# Interface mutations in a nanobody against ubiquitin-related modifier 1

The starting design is a nanobody (VHH) that lays its three CDRs and part of its framework against ubiquitin-related modifier 1 from *Aspergillus oryzae*.

Target sequence: MTTDTEINPESARPEAHGSLSVTVEFTGGLEMLFSNERKHSVTLPARLSDGGRPSISFLLEYLVKNVMKDERKELFMLEDNVRPGILVLINDADWELEGEEKYELQPADNIVFVSTLHGG

Starting design: QVQLVESGGGLVQAGGSLRLSCAASGFTVSDYSMAWYRQAPGKQRELVAAIDALGVLLYADFVKGRFTISRGNAKNTVYLQMNSLSVEDTAVYYCATVLVSRSRTLTEYWGQGTQVTVSS

Backbone model:
């Protein structure tokens, strides 16, 4: 039997100790607030200082503080959450099906923020 | 079927004005985010202005109060009023939107573009 050590090095890697990477996408004009780039690779701590895991709430604060290039935070966040008129998709599902801002991020998640009305 | 058709471009002297129109069919402009982009030769396409379904407005920094995005819901049309034009505003201007299906598929639609040329 051929050994699978050389074939599957990623399975031998410890989970991303200390960090968690997700993709964040902005569209519907929101990319303007984030350097006119639609897709961002975002690296977060895998564990917060209180021992918890980063949620969408944590991601929102991170984006405003570290990625957003516009001083007008209210164009993205209002009252510690996305402003009305921004739809959030977590891996192609409406975030309301996944727990909204309390959803705990997973490695390689794709989080989309789109300024739009809820379509069908 | 979804279509966006821009009009209103042309040649204008520096300091002049143009009003661009984007006639939409296949969806209601007031239900989605609508945006104007531009692309000059040899440059990357850049967002100029956006308006979302709630009326939230975004303008690129280079606009500096000179342009106004608006929509005429009765005509299902989005406008870009451009005043105080300079040579740096010479570009093809595109109207665009992102539609979101019930299955949360994002689809971008773009018009054919309209040329704006500002002579010094």

Numbering is sequential along each chain, without an antibody scheme. All structures and outcomes are computed, and none is confirmed by experiment.

In CDR1, D31 hydrogen-bonds to the target backbone at L117, and S33 at G28 and S115. In CDR2, D52 forms a salt bridge with target R83, while L58 joins framework L47 against target G29 and M32. CDR3 covers the target's hydrophobic strand residues L87, L89 and V114, with R104 and E108 forming salt bridges to target D94 and R38, respectively. Each variant is compared with its parent, the best design so far.

## 1. D31Q/Y32Q/V56E

The interaction made by D31Q/Y32Q/V56E is predicted to lose strength against the starting design. Q32 gains a hydrogen bond to target T116, but Q31 loses the backbone bond to target L117. Despite its negative charge, E56 leaves target R83 for L75, so no new salt bridge compensates.

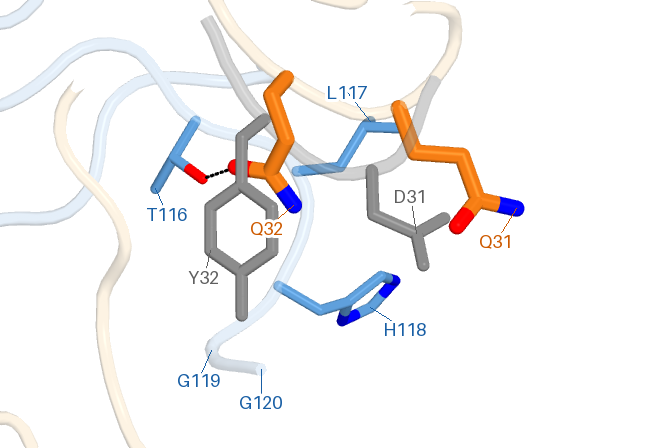
Y32Q and D31Q near target T116, L117 and H118, with old side chains gray, new ones orange and target residues blue. Only one of the repeated predictions is pictured each time, with dashes for its possible hydrogen bonds; the description keeps to bonds found in a majority of the models.

## 2. D31W/S33N/A53L

Relative to the parent, D31W/S33N/A53L is expected to bind far worse. No reliable binding geometry emerges. All three side chains grow, which may crowd the close approach to target G28, S115 and L117.

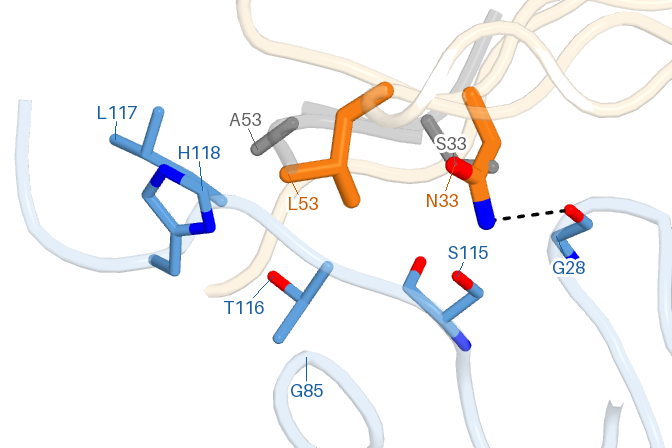
S33N and A53L near target G28, S115 and L117.

## 3. Y59L/R102S/L106I

The binder bearing Y59L/R102S/L106I is modelled to engage about as tightly as the parent, which is retained. I106 keeps target L89 and adds V112, whereas S102 gives up target G120. Binder position 59 stays peripheral, and these small changes may cancel.

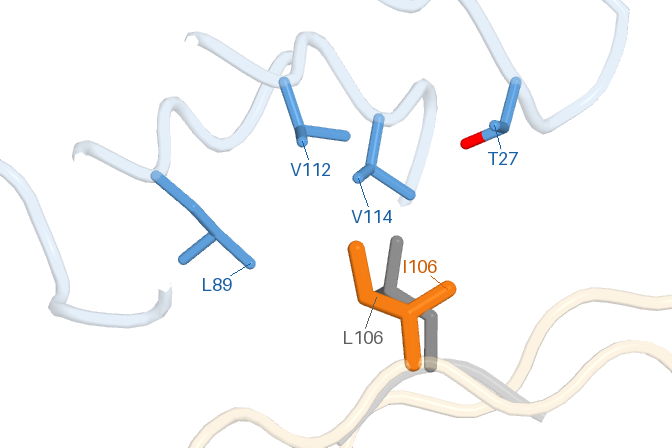
L106I near target L89, V112 and V114.

## 4. D52T/E108D

Variant D52T/E108D brings a loss of predicted affinity. The shorter D108 still pairs with target R38. Neutral T52 rests against target S115 but forfeits both the hydrogen bond to it and the salt bridge to target R83, plausibly with too little packing in return.

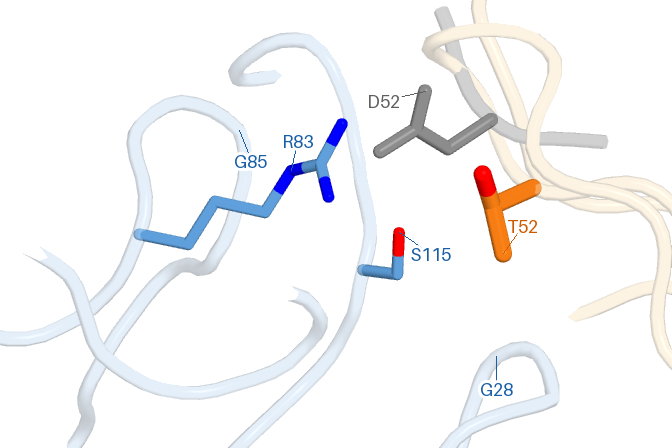
D52T near target R83 and S115.

## 5. D52L/R104H

The modelled interaction of D52L/R104H gains slightly in strength, making this the new parent. Both positions surrender salt bridges: L52 instead lies against target G29 and S115, while H104 stays against target L89 and D94. Binder A53 adds a backbone hydrogen bond to target S115. Exposed ion pairs often yield little net energy, so a better local fit may outweigh them.

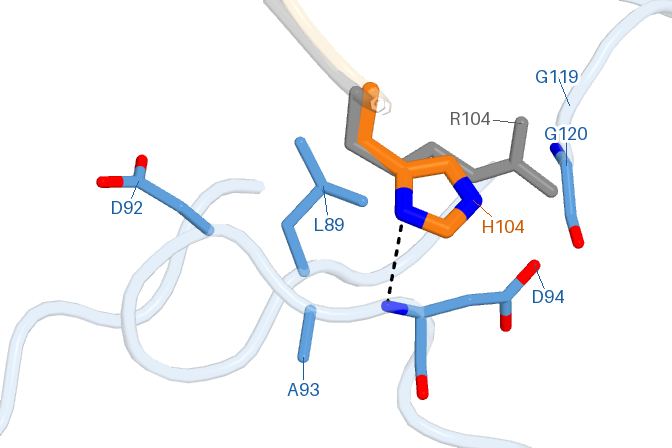
R104H near target L89 and D94.

## 6. A53G/S103G/L106F

Relative to the parent, A53G/S103G/L106F is predicted to bind better and is carried forward. Where L106 only grazes the strands, F106 covers target T27, L87, L89, V112 and V114. G53 loses backbone bonds to target R83 and S115, and G103 makes no lasting contact. An aromatic ring suits this broad, mostly nonpolar patch, although its contribution is not isolated.

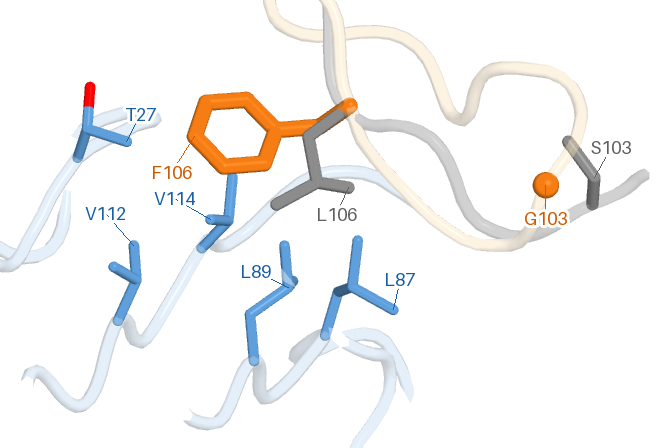
L106F and S103G near target L87, L89 and V114, with the old binder superimposed on the new pose.

## 7. L52F/L54D/H104R

The binder bearing L52F/L54D/H104R is expected to engage far less tightly than the parent. F52 spreads onto target L30 and R83, D54 leaves target R83 for H118, and R104 pairs with target E96. Hydrogen bonds to target S115 and N36 disappear, suggesting that the larger residues unseat the binder.

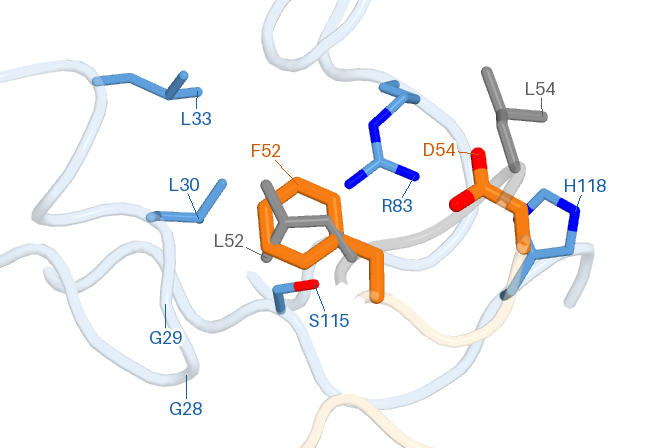
L52F and L54D near target G29, R83 and H118.

## 8. G53A/H104R

Variant G53A/H104R shows a large loss of predicted affinity. A53 contacts target L117, and R104 forms salt bridges with target D94 and E96. However, binder S33 loses both hydrogen bonds to target S115, which may matter more than the added charge pairs.

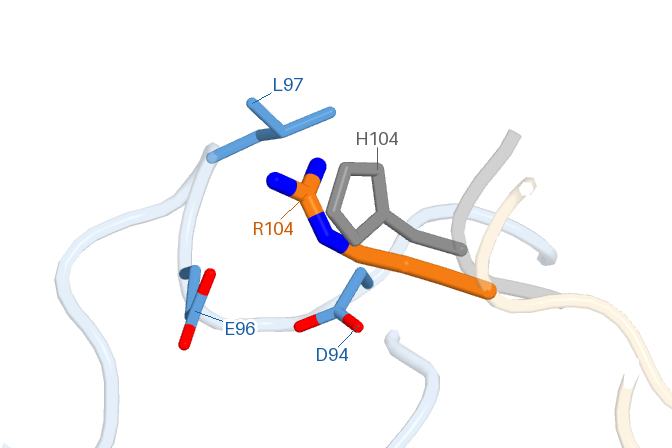
H104R near target D94, E96 and L97.

## 9. G53A/H104R/F106I

The computed interaction of G53A/H104R/F106I loses a little strength against the parent. I106 retains only L89 of the target's strand patch, while A53 restores backbone bonds to target R83 and S115. R104 touches target D94 without the former hydrogen bond. Adding F106I softens the preceding variant's loss, so phenylalanine's value apparently depends on its neighbours.

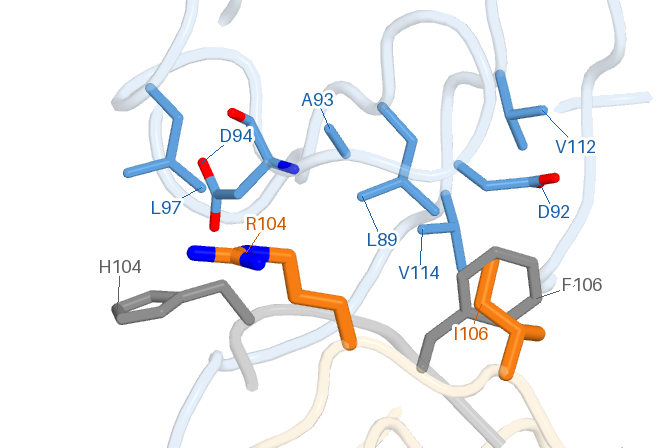
F106I and H104R near target L89, D94 and V112.

## 10. L52D/H104R

Relative to the parent, L52D/H104R is predicted to bind far worse. Both residues form salt bridges in the starting design, yet restoring them leaves no dependable pose, so contacts cannot explain the result.

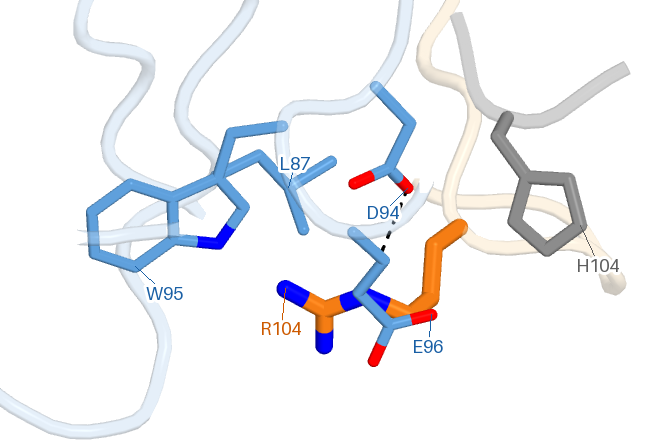
H104R near target D94, W95 and E96.

## 11. S33T/G53A

In the model, the binder bearing S33T/G53A probably engages less tightly than the parent. T33 keeps one hydrogen bond to target S115 but loses the one to its backbone, while A53 meets target L117. Threonine's extra methyl group may fit this close approach poorly.

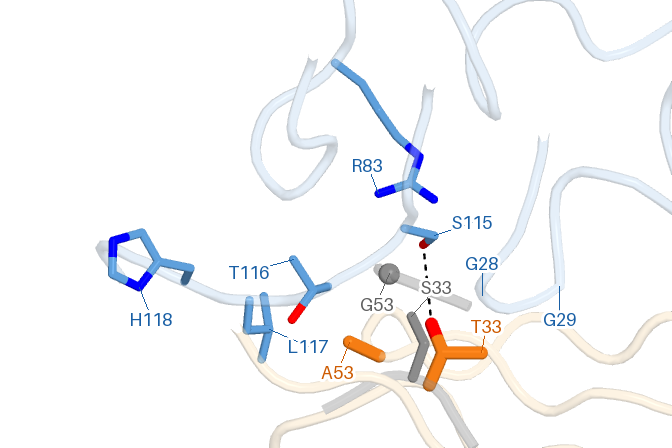
S33T and G53A near target G28, S115 and L117.

## 12. Y32N/V98N/V100Y

Variant Y32N/V98N/V100Y lowers predicted affinity. N32 remains marginal, and Y100 exchanges target T116 for L87 and H118. N98 loses the backbone bond to target T116 and sets a polar amide against target V114, a likely mismatch.

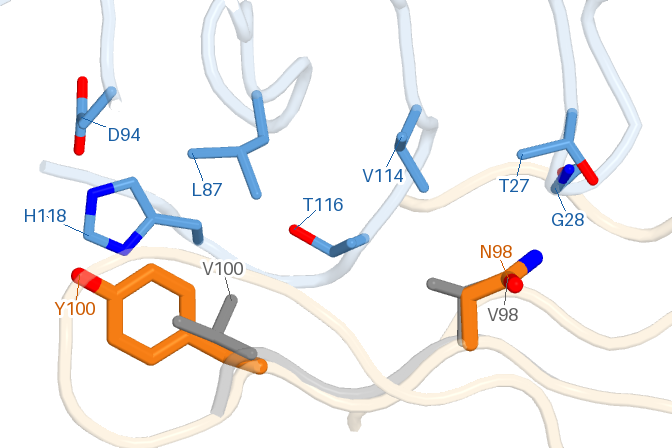
V98N and V100Y near target L87, V114 and T116.

## 13. L54D/Y59I

The interaction made by L54D/Y59I is predicted to gain strength, and this variant becomes the parent. D54 turns simple contact with target R83 into a salt bridge, while I59, like the tyrosine, only brushes target M32. The bridge is the likelier cause. It is absent in variant 7, where binder F52 lies against target R83.

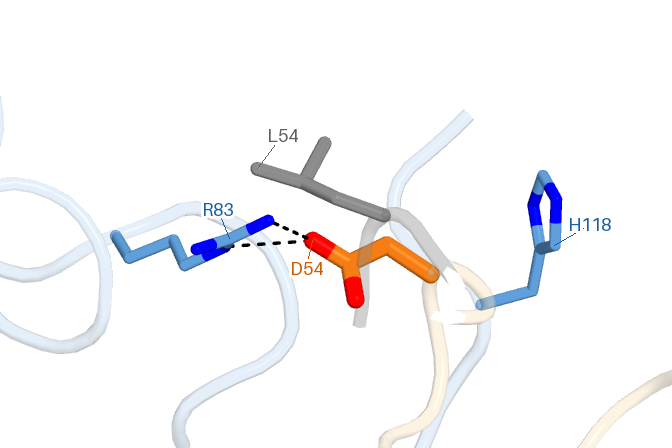
L54D near target R83 and H118.

## 14. S33R/V98Y

Relative to the new parent, S33R/V98Y is expected to bind far worse. The binder cannot be placed with confidence. The parent's compact S33 and V98 hold target V114 to T116, where there is presumably little room for such bulk.

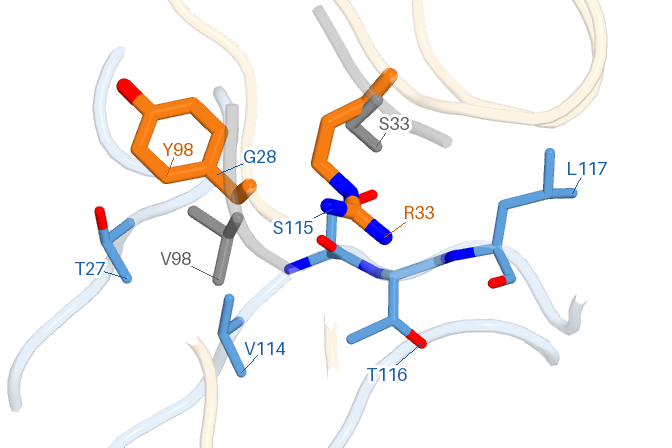
S33R and V98Y near target V114, S115 and T116.

## 15. Y32T/L58F

The binder bearing Y32T/L58F is modelled to engage far less tightly than the parent. T32 still contacts target L117, and F58 extends beyond target M32 and L33 to G29, L30 and L75. Binder L47, L52 and V56 each lose an interaction, suggesting that the ring displaces its neighbours.

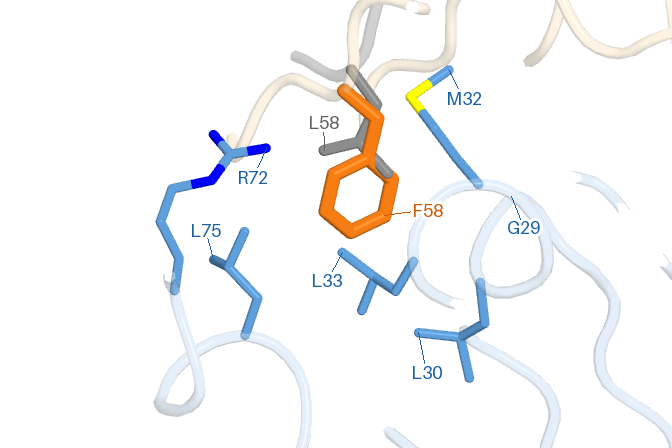
L58F near target M32, L33 and L75.

## 16. D31H/G53A

Variant D31H/G53A leaves predicted affinity about level, and the parent stays. H31 preserves the backbone bond to target H118, which needs no particular side chain. A53 adds packing against target L117 and H118, perhaps offset by binder S33 losing its bond to the target S115 backbone.

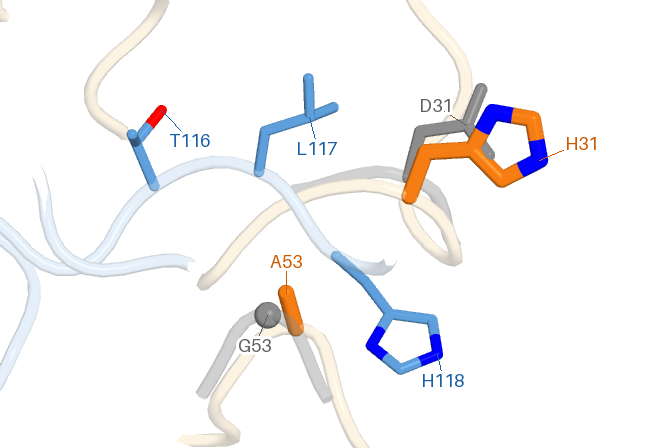
G53A and D31H near target T116, L117 and H118.

## 17. V56W/E108Q

The computed interaction of V56W/E108Q weakens greatly against the parent. W56 keeps target L75 and adds E74, but neutral Q108 loses the salt bridge to target R38 and the hydrogen bond to target T27. Binder F106 also slips off target T27 and V112, so the glutamate may help anchor CDR3.

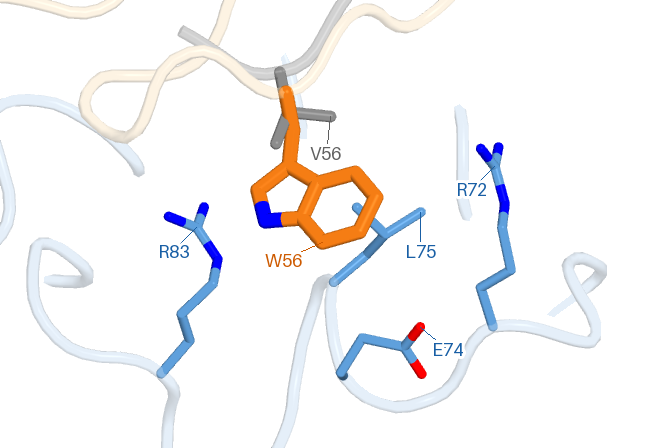
V56W near target E74 and L75.

## 18. L58W/F106K

Relative to the parent, L58W/F106K is predicted to bind far worse. The pose changes, with W58 against target T3 and K106 scarcely reaching target E15. Burying lysine on the nonpolar strands would be costly, and tryptophan may crowd the target helix at M32.

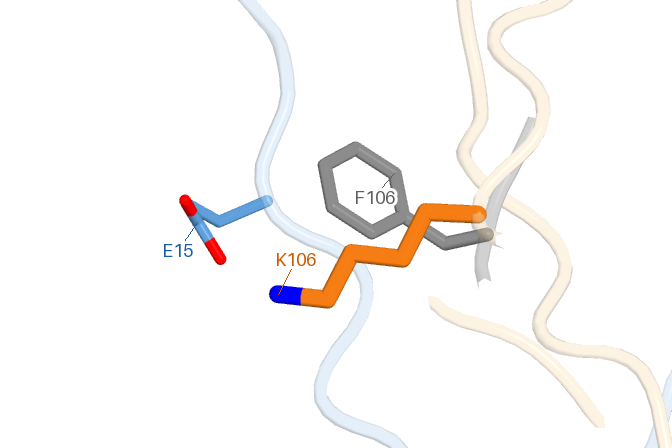
F106K near target E15, with the old binder superimposed on the new pose.

## 19. S33H/L52H/V98T

The binder bearing S33H/L52H/V98T is expected to engage far less tightly than the parent. No trustworthy pose results. The histidines may be too bulky beside target G29 and S115, while threonine adds polarity where valine meets target V114.

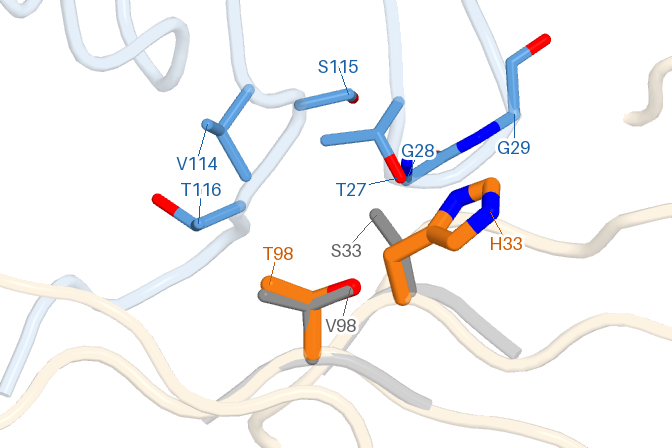
S33H and V98T near target G28, V114 and S115.

## The final design and what the target favors

The best design is variant 13, which carries D52L/A53G/L54D/Y59I/S103G/R104H/L106F. It has a confidently modelled interface and is predicted to bind far better than the start.

Final design: QVQLVESGGGLVQAGGSLRLSCAASGFTVSDYSMAWYRQAPGKQRELVAAILGDGVLLIADFVKGRFTISRGNAKNTVYLQMNSLSVEDTAVYYCATVLVSRGHTFTEYWGQGTQVTVSS

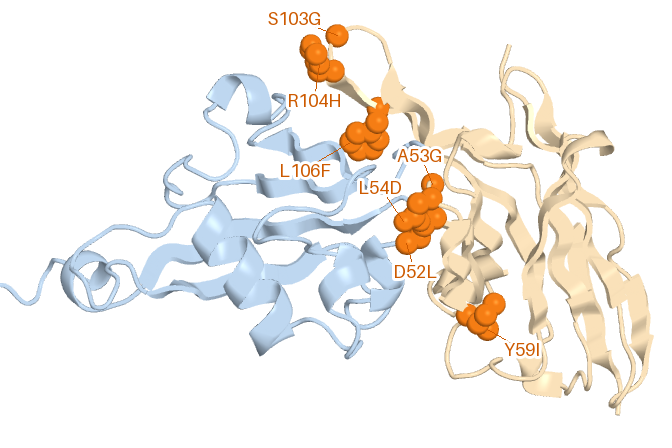
The final complex, with the target pale blue, the binder pale orange and mutated side chains as orange spheres.

The predictions favor compact binder residues along target V114 to H118: serine at 33 and valine at 98 supply hydrogen bonds, with glycine or, in some contexts, alanine at 53. They favor moderately sized aliphatic residues, L47, L52, V56 and L58, around target G29, M32 and L75, and in this setting phenylalanine at 106 across the strands. Acidic D54 and E108 complement target R83 and R38, while H104 rests against target D94.

Because mutations come in groups, individual assignments remain inferences. With that limit, the predictions argue against enlarging binder positions 33, 56 or 58, placing polar or bulky residues at 98, charging 106, neutralizing 108 or restoring arginine at 104. Additional contacts appear to help little when they disturb the hydrogen bonds and packing around them.